Designing an antibody against a Nocardia response regulator

This site asks a binder to handle charge and grease at once. On a largely helical surface, arginines lie beside leucines, isoleucines and a loop phenylalanine, so a partner must cover nonpolar side chains without stranding the polar groups between them. The target is a response regulator transcription factor from Nocardia, possibly just one domain of it, and the binder is an antibody Fv.

Target sequence: MTTVSFATHSNHSATLTRRERGIVALAAQGMSNRDIAERLFISIRTVENHLQRSYHKLGIHSRHELCDAAERMRAAV

Starting heavy and light variable domains: VH: EVQLQQSGAELVRPGASVKLSCKASGYPLTELIIHWVKQTPVHGLEWIGAIDLDEGRTVYNQKFKGKATLTADISSTTAYMELRSLTSEDSAVYFCISTEWNFSFDYWGQGTTLTVSS VL: DIVMTQSPSSLAVSAGEKVTLSCKSSQSLSSSNGRIFFLAWYQQKPGLSPTLLIYWASTRASGVPDRFTGSGSGTDFTLTITSVQAEDLAVYYCKQYYKLPTFGGGTKLEIK

Modelled complex:
């Protein structure tokens, strides 16, 4: 499944680490990797690594899918 | 929930050093970014710096470079701030803070009062 | 450093009144896409640690009463308390986290 499923599967977001959940939330709101890195005092490479691990865990392939999934999660509430 | 317990009040002489502690509970220290803030009546709240153990990074406010050193002990889940060459201007309440990675919450320690007096 | 200027420095009002606190930054606090502002508001009650009221300029932190509203953009930000309560006696600080954090000088709110 390459489309975002975490809007319907809260267990997927529960398998993300605390850091991964936070970075995913920031990315889903449209923050660039540079914006995220600067606010969290971490490197851009670290942000990229966290996002890639999160994509794998969420079963998605791109940042675009992440934004759509976050919107669906908020709507499903 | 992150909880931050800071060490007790300190009364020290000018010229000495002091090491303030901030014990975290609820999460491994490597999952947190710990910030330190100084509060005085004159200057209000001043950010001192932050430590991120996952990256091994420390970032300092220029004003506090050479004054403050941030360290941590992962095994005891405790962050530290050492202040050196103390003067009366270092008398303040010092807070440690952990901010949620999405900025939705801050967890503040209770503060440590430092009094530098001859 | 980004300088944060708060006004007024203090005020006293009666319970039930509306108050507006100002925070201005020396440079824009906007994200690259222009939709997010890296500004937070804190409340510090006497003898206690500060607590987060508002983040991203206008998002209320969990548990914060509806009477607290953050607004503004770019360099000009406002905290509004629509019906001040006795327990709102505090100093209110703004903080930017666009770059290395800096705080405003605070606004002391007293209730008569």
């Amino acid at each position: 499944m390459t489309t975002v499923s975490f809007a319907t599967h809260s267990n997927h977001s529960a398998t993300l680490t605390r850091r991964e959940r936070g970075i995913v939330a920031l990315a889903a709101q449209g923050m660039s990797n540079r914006d995220i890195a600067e606010r969290l005092f971490i490197s851009i490479r670290t942000v990229e690594n966290h996002l890639q691990r999160s994509y794998h865990k969420l079963g998605i392939h791109s940042r675009h899918e992440l934004c759509d999934a976050a919107e669906r999660m908020r709507a499903a509430v | 929930e992150v909880q931050l317990q800071q060490s007790g009040a300190e009364l020290v002489r000018p010229g000495a050093s002091v090491k303030l502690s901030c014990k975290a509970s609820g999460y491994p220290l490597t999952e947190l970014i710990i910030h330190w803030v100084k509060q005085t009546p004159v200057h209000g709240l001043e950010w001192i710096g932050a430590i991120d153990l996952d990256e091994g990074r420390t970032v300092y406010n220029q004003k506090f470079k050479g004054k403050a050193t941030l360290t941590a002990d992962i095994s005891s889940t405790t962050a530290y701030m050492e202040l050196r060459s103390l003067t009366s201007e270092d008398s303040a309440v010092y807070f440690c803070i952990s901010t949620e990675w999405n900025f939705s919450f801050d967890y503040w320690g209770q503060g440590t009062t430092l009094t530098v007096s001859s | 450093d980004i300088v944060m200027t708060q006004s007024p420095s203090s005020l006293a009002v009666s319970a039930g009144e509306k108050v507006t606190l100002s925070c201005k930054s020396s440079q824009s606090l906007s994200s690259s896409n222009g939709r997010i502002f890296f500004l937070a508001w804190y409340q510090q009650k006497p003898g206690l640690s500060p607590t987060l009221l508002i983040y991203w300029a206008s998002t209320r932190a969990s548990g914060v009463p509806d009477r607290f509203t953050g607004s503004g953009s770019g360099t000009d930000f406002t905290l509004t308390i629509t019906s001040v309560q006795a327990e709102d006696l505090a100093v209110y600080y703004c903080k930017q986290y666009y770059k290395l954090p800096t705080f405003g000088g605070g606004t002391k709110l007293e209730i008569k």

All structures and binding outcomes here are predictions from a computer model, not measurements. Numbering runs sequentially along each chain and follows no antibody scheme. Binder residues are marked heavy or light, and unmarked residues belong to the target. Each mutant is built on the baseline, the best design so far, and compared with it.

We begin with heavy D52E and W101R. Heavy Asp52 forms a salt bridge with Arg19, while heavy Trp101 lies against Arg18, Arg19, Gly22 and Leu40. The pair is computed to be strongly unfavorable, and the model cannot place the mutant reliably. Putting a positive charge beside the target's arginines is a plausible cause, though the longer acid may contribute.

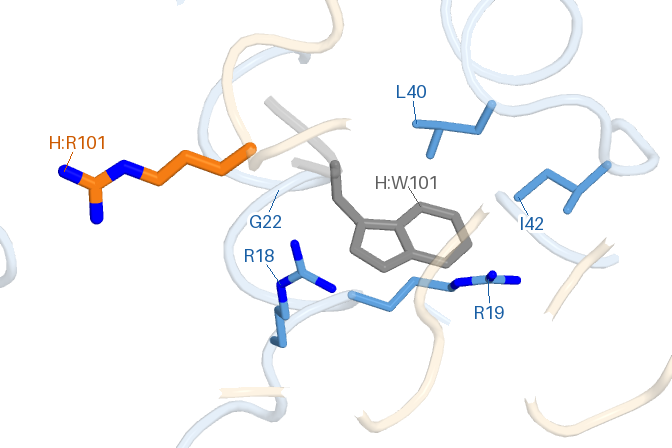
Heavy W101R near Arg18, Arg19, Gly22 and Leu40, with the old side chain in gray, the new one in orange and target residues in blue. Dashes in these pictures mark polar contacts in a single prediction; only those that persist from model to model count as bonds in the text.

The next mutant combines heavy E100M with light L100M and P101L. Heavy Glu100 pairs with Arg18, and both light residues touch Phe41. By the model, it is less likely to bind, and its position is uncertain. Losing a charge pair and reshaping the cover over Phe41 could each be costly.

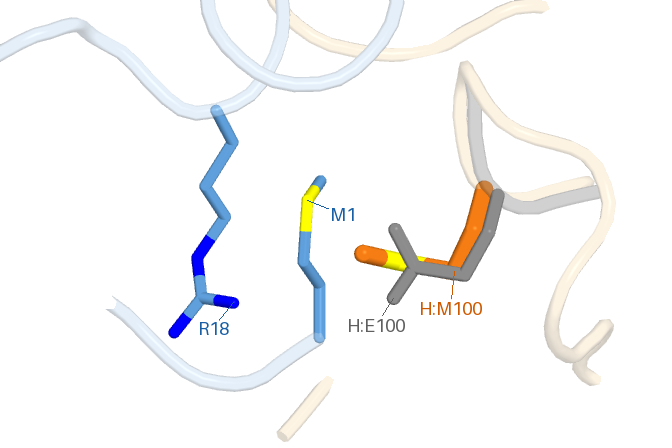
Heavy E100M, shown with Met1 and Arg18.

Now consider heavy I33D with light Y98F. Heavy Ile33 grazes Leu40; light Tyr98 rests on Arg39 and hydrogen-bonds to it through the backbone. The result is computed to be unfavorable, with no dependable structure. Phenylalanine keeps the ring and backbone, so suspicion falls on placing a carboxylate beside a leucine, but the changes are not separated.

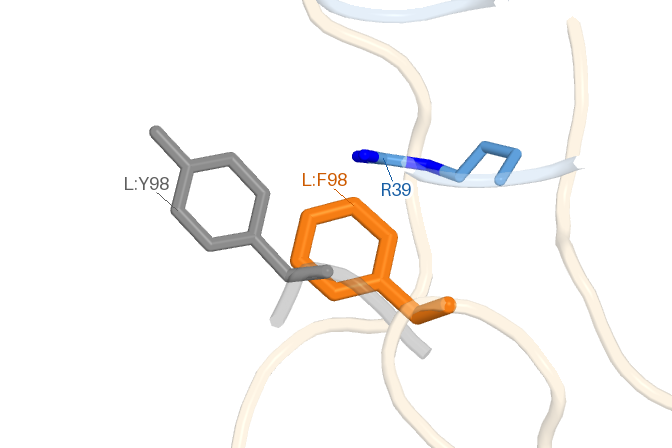
Light Y98F beside Arg39.

Heavy E31L comes with light Y98W and L100W. Heavy Glu31 only brushes Thr17 and Arg18, while light Tyr98 and Leu100 meet Arg39 and Phe41, respectively. The model finds this mutant much less likely to bind and settles on no clear arrangement. The tryptophans may crowd one loop, and leucine removes an acid near Arg18.

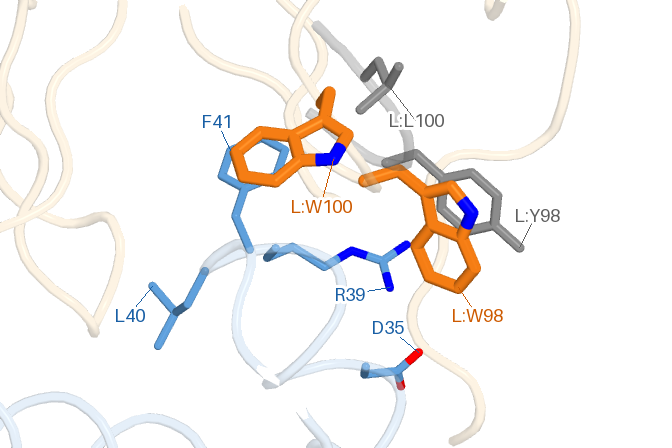
Light Y98W and L100W laid onto the baseline's pose, with Asp35, Arg39, Leu40 and Phe41.

Heavy E55F replaces a glutamate that touches Ile42 and Thr46 and hydrogen-bonds to the latter. This single change is computed to be unfavorable. No trustworthy pose emerges, but a phenyl ring cannot take over that hydrogen bond, which suggests that the spot wants a polar group despite the neighboring isoleucine.

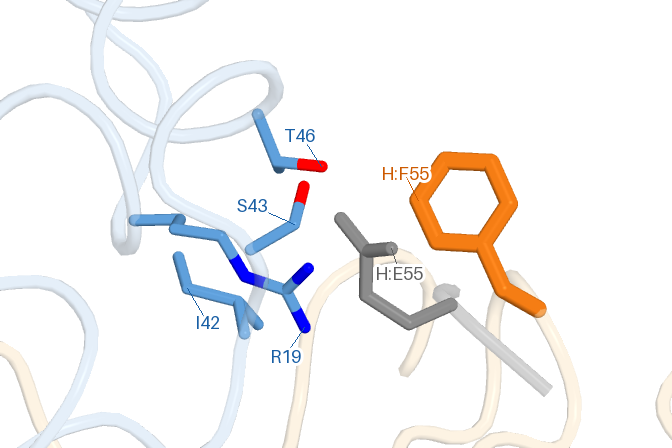
Heavy E55F among Arg19, Ile42, Ser43 and Thr46.

Heavy D52N turns the aspartate paired with Arg19 into an amide. The mutant is more likely to bind, by the model, and becomes the baseline. Heavy Asn52 hydrogen-bonds to the backbone of Leu40, while heavy Asp54 gains a hydrogen bond to His50 and heavy Glu55 one to Ser43. Heavy Trp101 moves off Arg18 and Gly22 toward Ile23, and light Leu100 loosens from Phe41. An amide can donate to a backbone carbonyl, as a carboxylate cannot, and with heavy Asp54 already serving Arg19, the old charge may be dispensable.

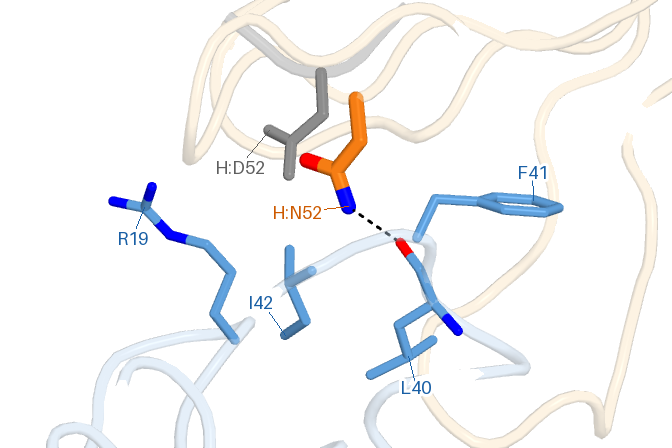
Heavy D52N with Arg19, Leu40, Phe41 and Ile42.

Heavy E31D and W101Y are tried together with light R35L. Heavy Glu31 now leans on Arg18, heavy Trp101 covers Arg19, Ile23, Leu40 and Ile42, and light Arg35 has no lasting contact. The combination is computed to be favorable, and all three changes carry forward. Heavy Asp31 adds a salt bridge to Arg18, and heavy Tyr101 trades Ile42 for Gly22, while light Leu35 stays clear of the target. The backbone of heavy Thr30 also gains a hydrogen bond to Arg19. The shorter acid and smaller ring may fit this helix better, but neither can claim the gain alone.

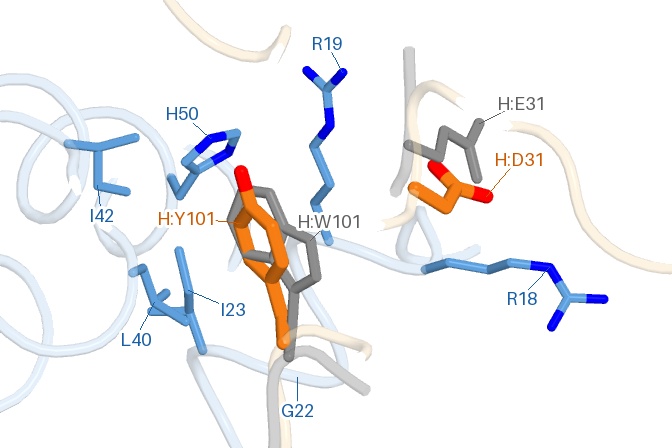
Heavy W101Y and E31D with Arg18, Arg19, Gly22, Ile23 and Leu40.

Next come heavy D54R and light N33I and L100I. Heavy Asp54 pairs with Arg19, hydrogen-bonds to His50 and touches Ile42. Light Asn33 bonds to the Gly30 backbone, and light Leu100 just reaches Phe41. Binding is much less likely, by the model, which leaves the complex unresolved. Reversing the charge beside Arg19 is a likely culprit, although a light-chain hydrogen bond is sacrificed too.

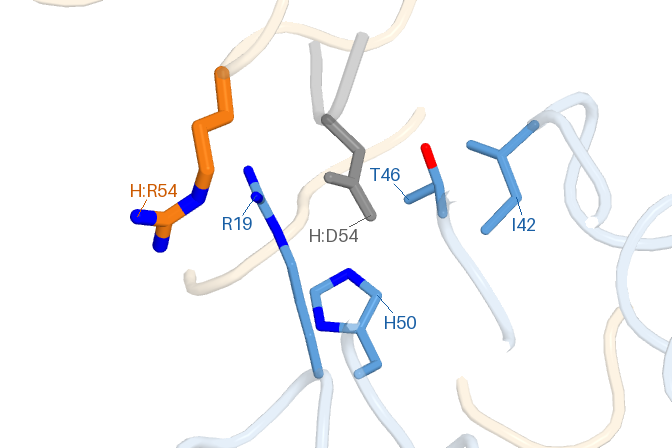
Heavy D54R laid onto the baseline's pose, near Arg19, Ile42, Thr46 and His50.

Heavy N52Y puts a ring in place of the amide bonded to the Leu40 backbone. It is computed to be strongly unfavorable. The tyrosine still makes that bond and also touches Arg19, but the binder shifts. Despite new contacts elsewhere, heavy Tyr27 loses Arg18 and heavy Thr30 loses its bond to Arg19. The position seems to need a compact donor, since a long one preserves the bond at its neighbors' expense.

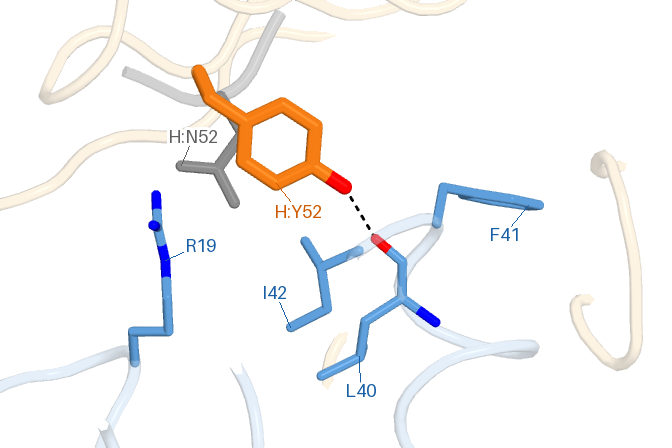
Heavy N52Y with Arg19, Leu40, Phe41 and Ile42, the baseline binder laid onto the mutant's pose.

Heavy D31G removes the side chain that lies against Arg18 and forms a salt bridge with it. By the model, the mutant is far less likely to bind. Glycine only skims Arg18 and Arg19, the hydrogen bonds from heavy Tyr27 and Thr30 disappear, and heavy Trp47 leaves Phe41. Small gains at Ile42 and Arg39 do not compensate. The aspartate probably anchors its loop, and glycine's flexibility may add to the loss.

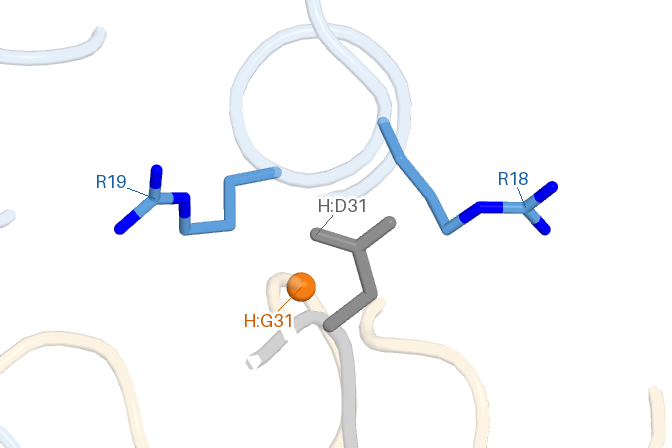
Heavy D31G beside Arg18 and Arg19.

Another mutant joins heavy D31W to light S32H and F38Q. Heavy Asp31 pairs with Arg18, light Ser32 hydrogen-bonds to the target's Ser32 and Asp35, and light Phe38 covers Met31, Asp35 and Arg39. This set is computed to be very unfavorable, and its placement is unreliable. Losing the aspartate could suffice, as the glycine suggests, but the light changes also disturb established contacts.

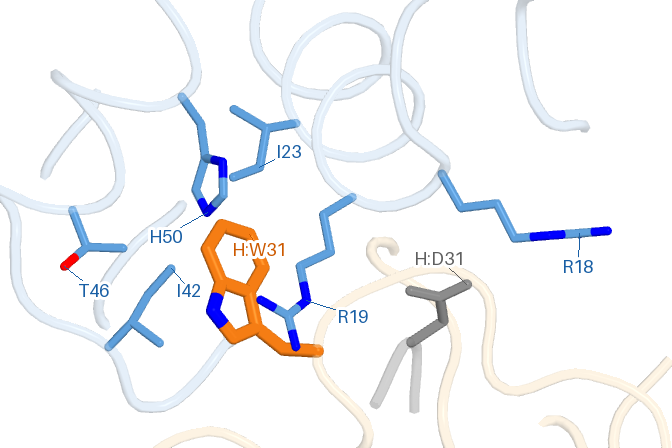
Heavy D31W laid onto the baseline's pose, with Arg18, Arg19 and Ile23 among the residues drawn.

Heavy D54Y alters the partner of Arg19, Ile42 and His50, and light Y98W alters a residue whose backbone bonds to Arg39. Together they are computed to be about neutral, so the baseline stands. Heavy Tyr54 lies against Arg19, Thr46 and His50, while light Trp98 keeps the backbone bond and adds side-chain contact with Arg39. Added packing may offset the lost polar bonds. The salt bridge at heavy 54 is apparently replaceable, and light Trp98 is tolerable in this setting.

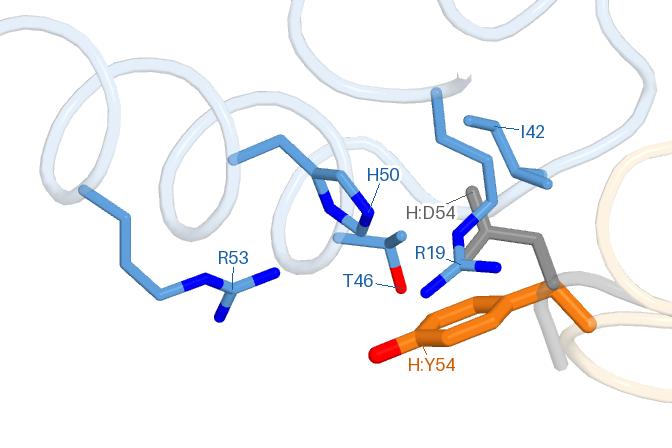
Heavy D54Y with Arg19, Ile42, Thr46, His50 and Arg53.

Heavy D54Q and light Y98P revisit those contacts with Arg19, His50 and Arg39, joined by heavy S104V at a position with no regular target contact. The mutant is much less likely to bind, by the model, and yields no credible pose. Proline may distort the backbone that holds Arg39, and glutamine offers neither a charge nor a broad ring. Their shares of the loss are unknown.

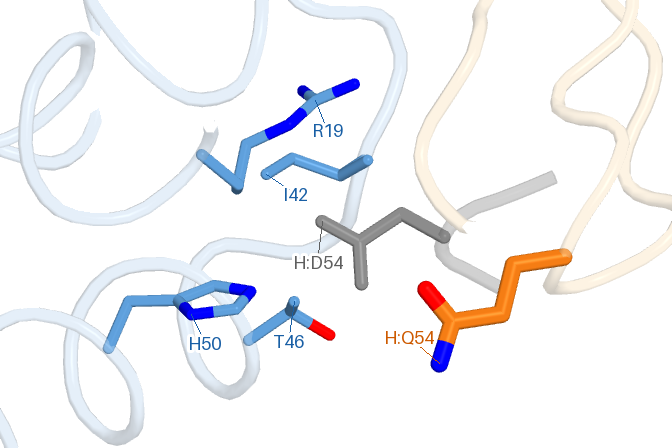
Heavy D54Q near Arg19, Ile42, Thr46 and His50.

Heavy N102S is paired with light Y97F. Heavy Asn102 sits against Gly22, and the backbone of light Tyr97 bonds to Arg39. The pair is computed to be favorable and enters the baseline. Heavy Ser102 still meets Gly22, while light Phe97 keeps the bond and now presses against Arg39. Heavy Pro28 reaches Arg18 as heavy Tyr27 loses its hydrogen bond there, and light Trp56 exchanges packing for a hydrogen bond at Gln29. Trimming both side chains may allow closer seating, though these contacts do not single out a cause.

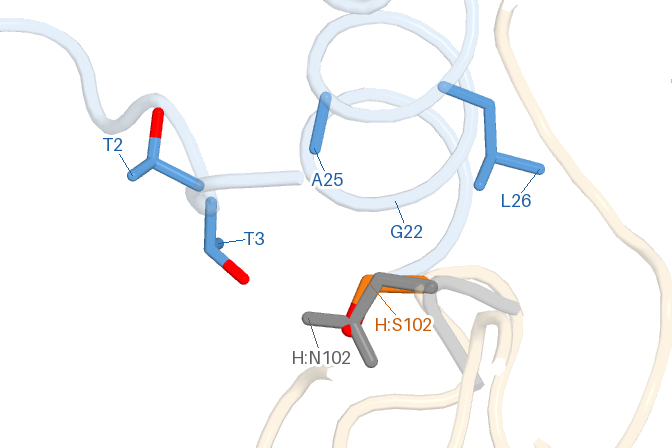
Heavy N102S with Gly22, Ala25 and Leu26.

Heavy T30I and light N33S change residues that hydrogen-bond to Arg19 and the Gly30 backbone, respectively. By the model, binding is about as likely as before, and neither is kept. Heavy Ile30 contacts Arg19 without the backbone bond, and light Ser33 scarcely reaches Gly30. Neither bond appears essential, perhaps because new packing compensates.

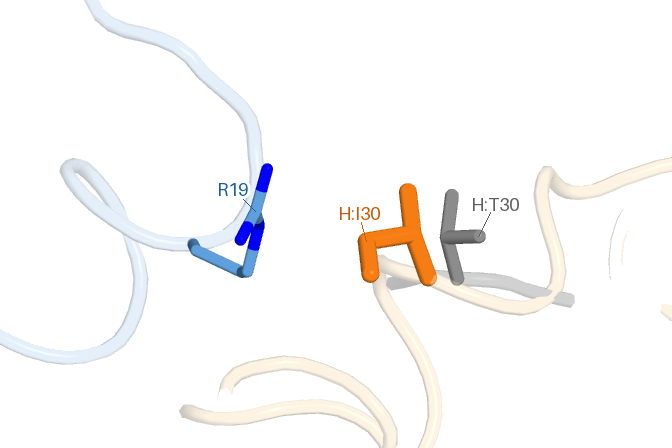
Heavy T30I beside Arg19.

Heavy T30I returns alongside heavy D54E and light S32E. Heavy Thr30 bonds to Arg19, heavy Asp54 to Arg19 and His50, and light Ser32 to the target's Ser32 and Asp35. The computed effect is roughly neutral, leaving the baseline in place. Heavy Glu54 preserves the aspartate's polar bonds, heavy Ile30 only grazes Arg19, and light Glu32 pairs with Arg34 while approaching Asp35. Gains and losses may balance.

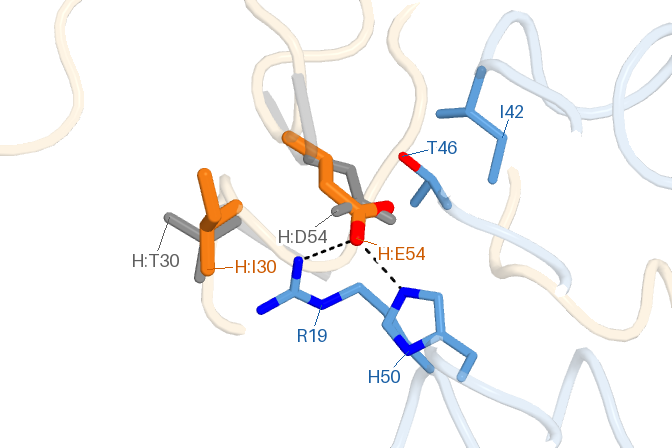
Heavy D54E and T30I with Arg19, Ile42, Thr46 and His50.

Light S32E alone replaces the serine bonded to the target's Ser32 and Asp35. The model finds binding neither more nor less likely, and the change is not retained. The glutamate keeps the bond to the target's Ser32 and its own backbone bond to Asp35. Its new salt bridge to Arg34 is probably offset by repulsion from Asp35.

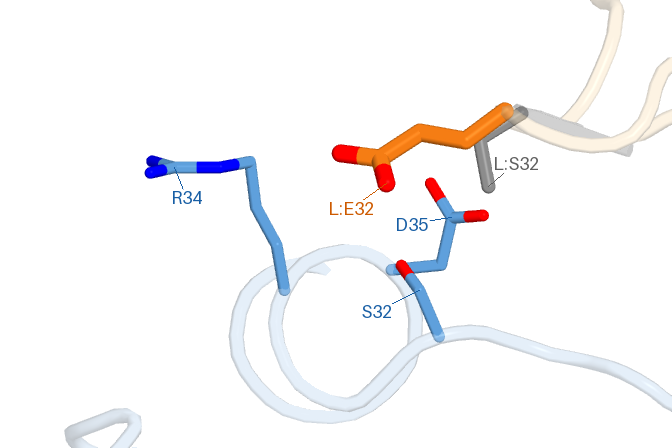
Light S32E with the target's Ser32, Arg34 and Asp35.

The best design carries heavy E31D, D52N, W101Y and N102S with light R35L and Y97F. By the model, it is far more likely to bind than the starting antibody, and its interface is predicted with confidence.

Its sequences are: VH: EVQLQQSGAELVRPGASVKLSCKASGYPLTDLIIHWVKQTPVHGLEWIGAINLDEGRTVYNQKFKGKATLTADISSTTAYMELRSLTSEDSAVYFCISTEYSFSFDYWGQGTTLTVSS VL: DIVMTQSPSSLAVSAGEKVTLSCKSSQSLSSSNGLIFFLAWYQQKPGLSPTLLIYWASTRASGVPDRFTGSGSGTDFTLTITSVQAEDLAVYYCKQFYKLPTFGGGTKLEIK

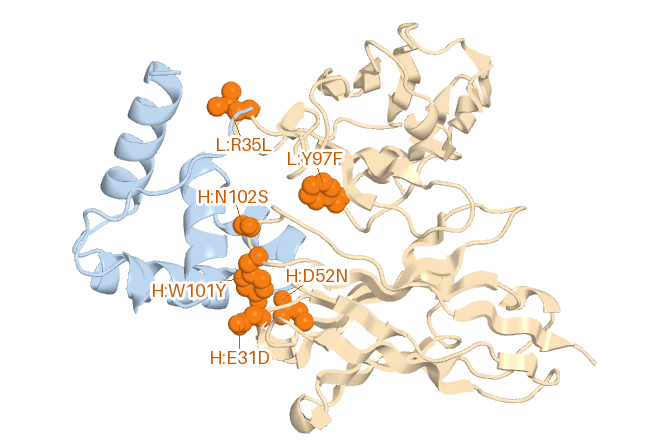
The final complex, with the target in pale blue, the binder in pale orange and the side chains that differ from the start as orange spheres.

What does this target want? The predictions favor a short acid at heavy 31 for Arg18 and Arg19, a compact neutral donor at heavy 52 for the Leu40 backbone, and a polar side chain such as glutamate at heavy 55 for Ser43 and Thr46. These rest on single changes. Grouped changes support tyrosine at heavy 101, serine at heavy 102 against Gly22, and phenylalanine at light 97 against Arg39. Heavy 54 accepts either acid, or tyrosine in the one pairing tried.

Around these, the modelled interface surrounds Phe41 with heavy Ile33, His35, Trp47, Ala50, Arg57 and Val59, lays heavy Phe103 across Leu26, Arg39 and Leu40, and holds Arg39 with light Phe38 and the backbones of light 97 and 98. The predictions argue against stripping the acid from heavy 31 or putting rings at heavy 52 and 55, and more tentatively against positive charge facing Arg18 and Arg19 or proline at light 98. They give no reason to add a salt bridge that also brings like charges together.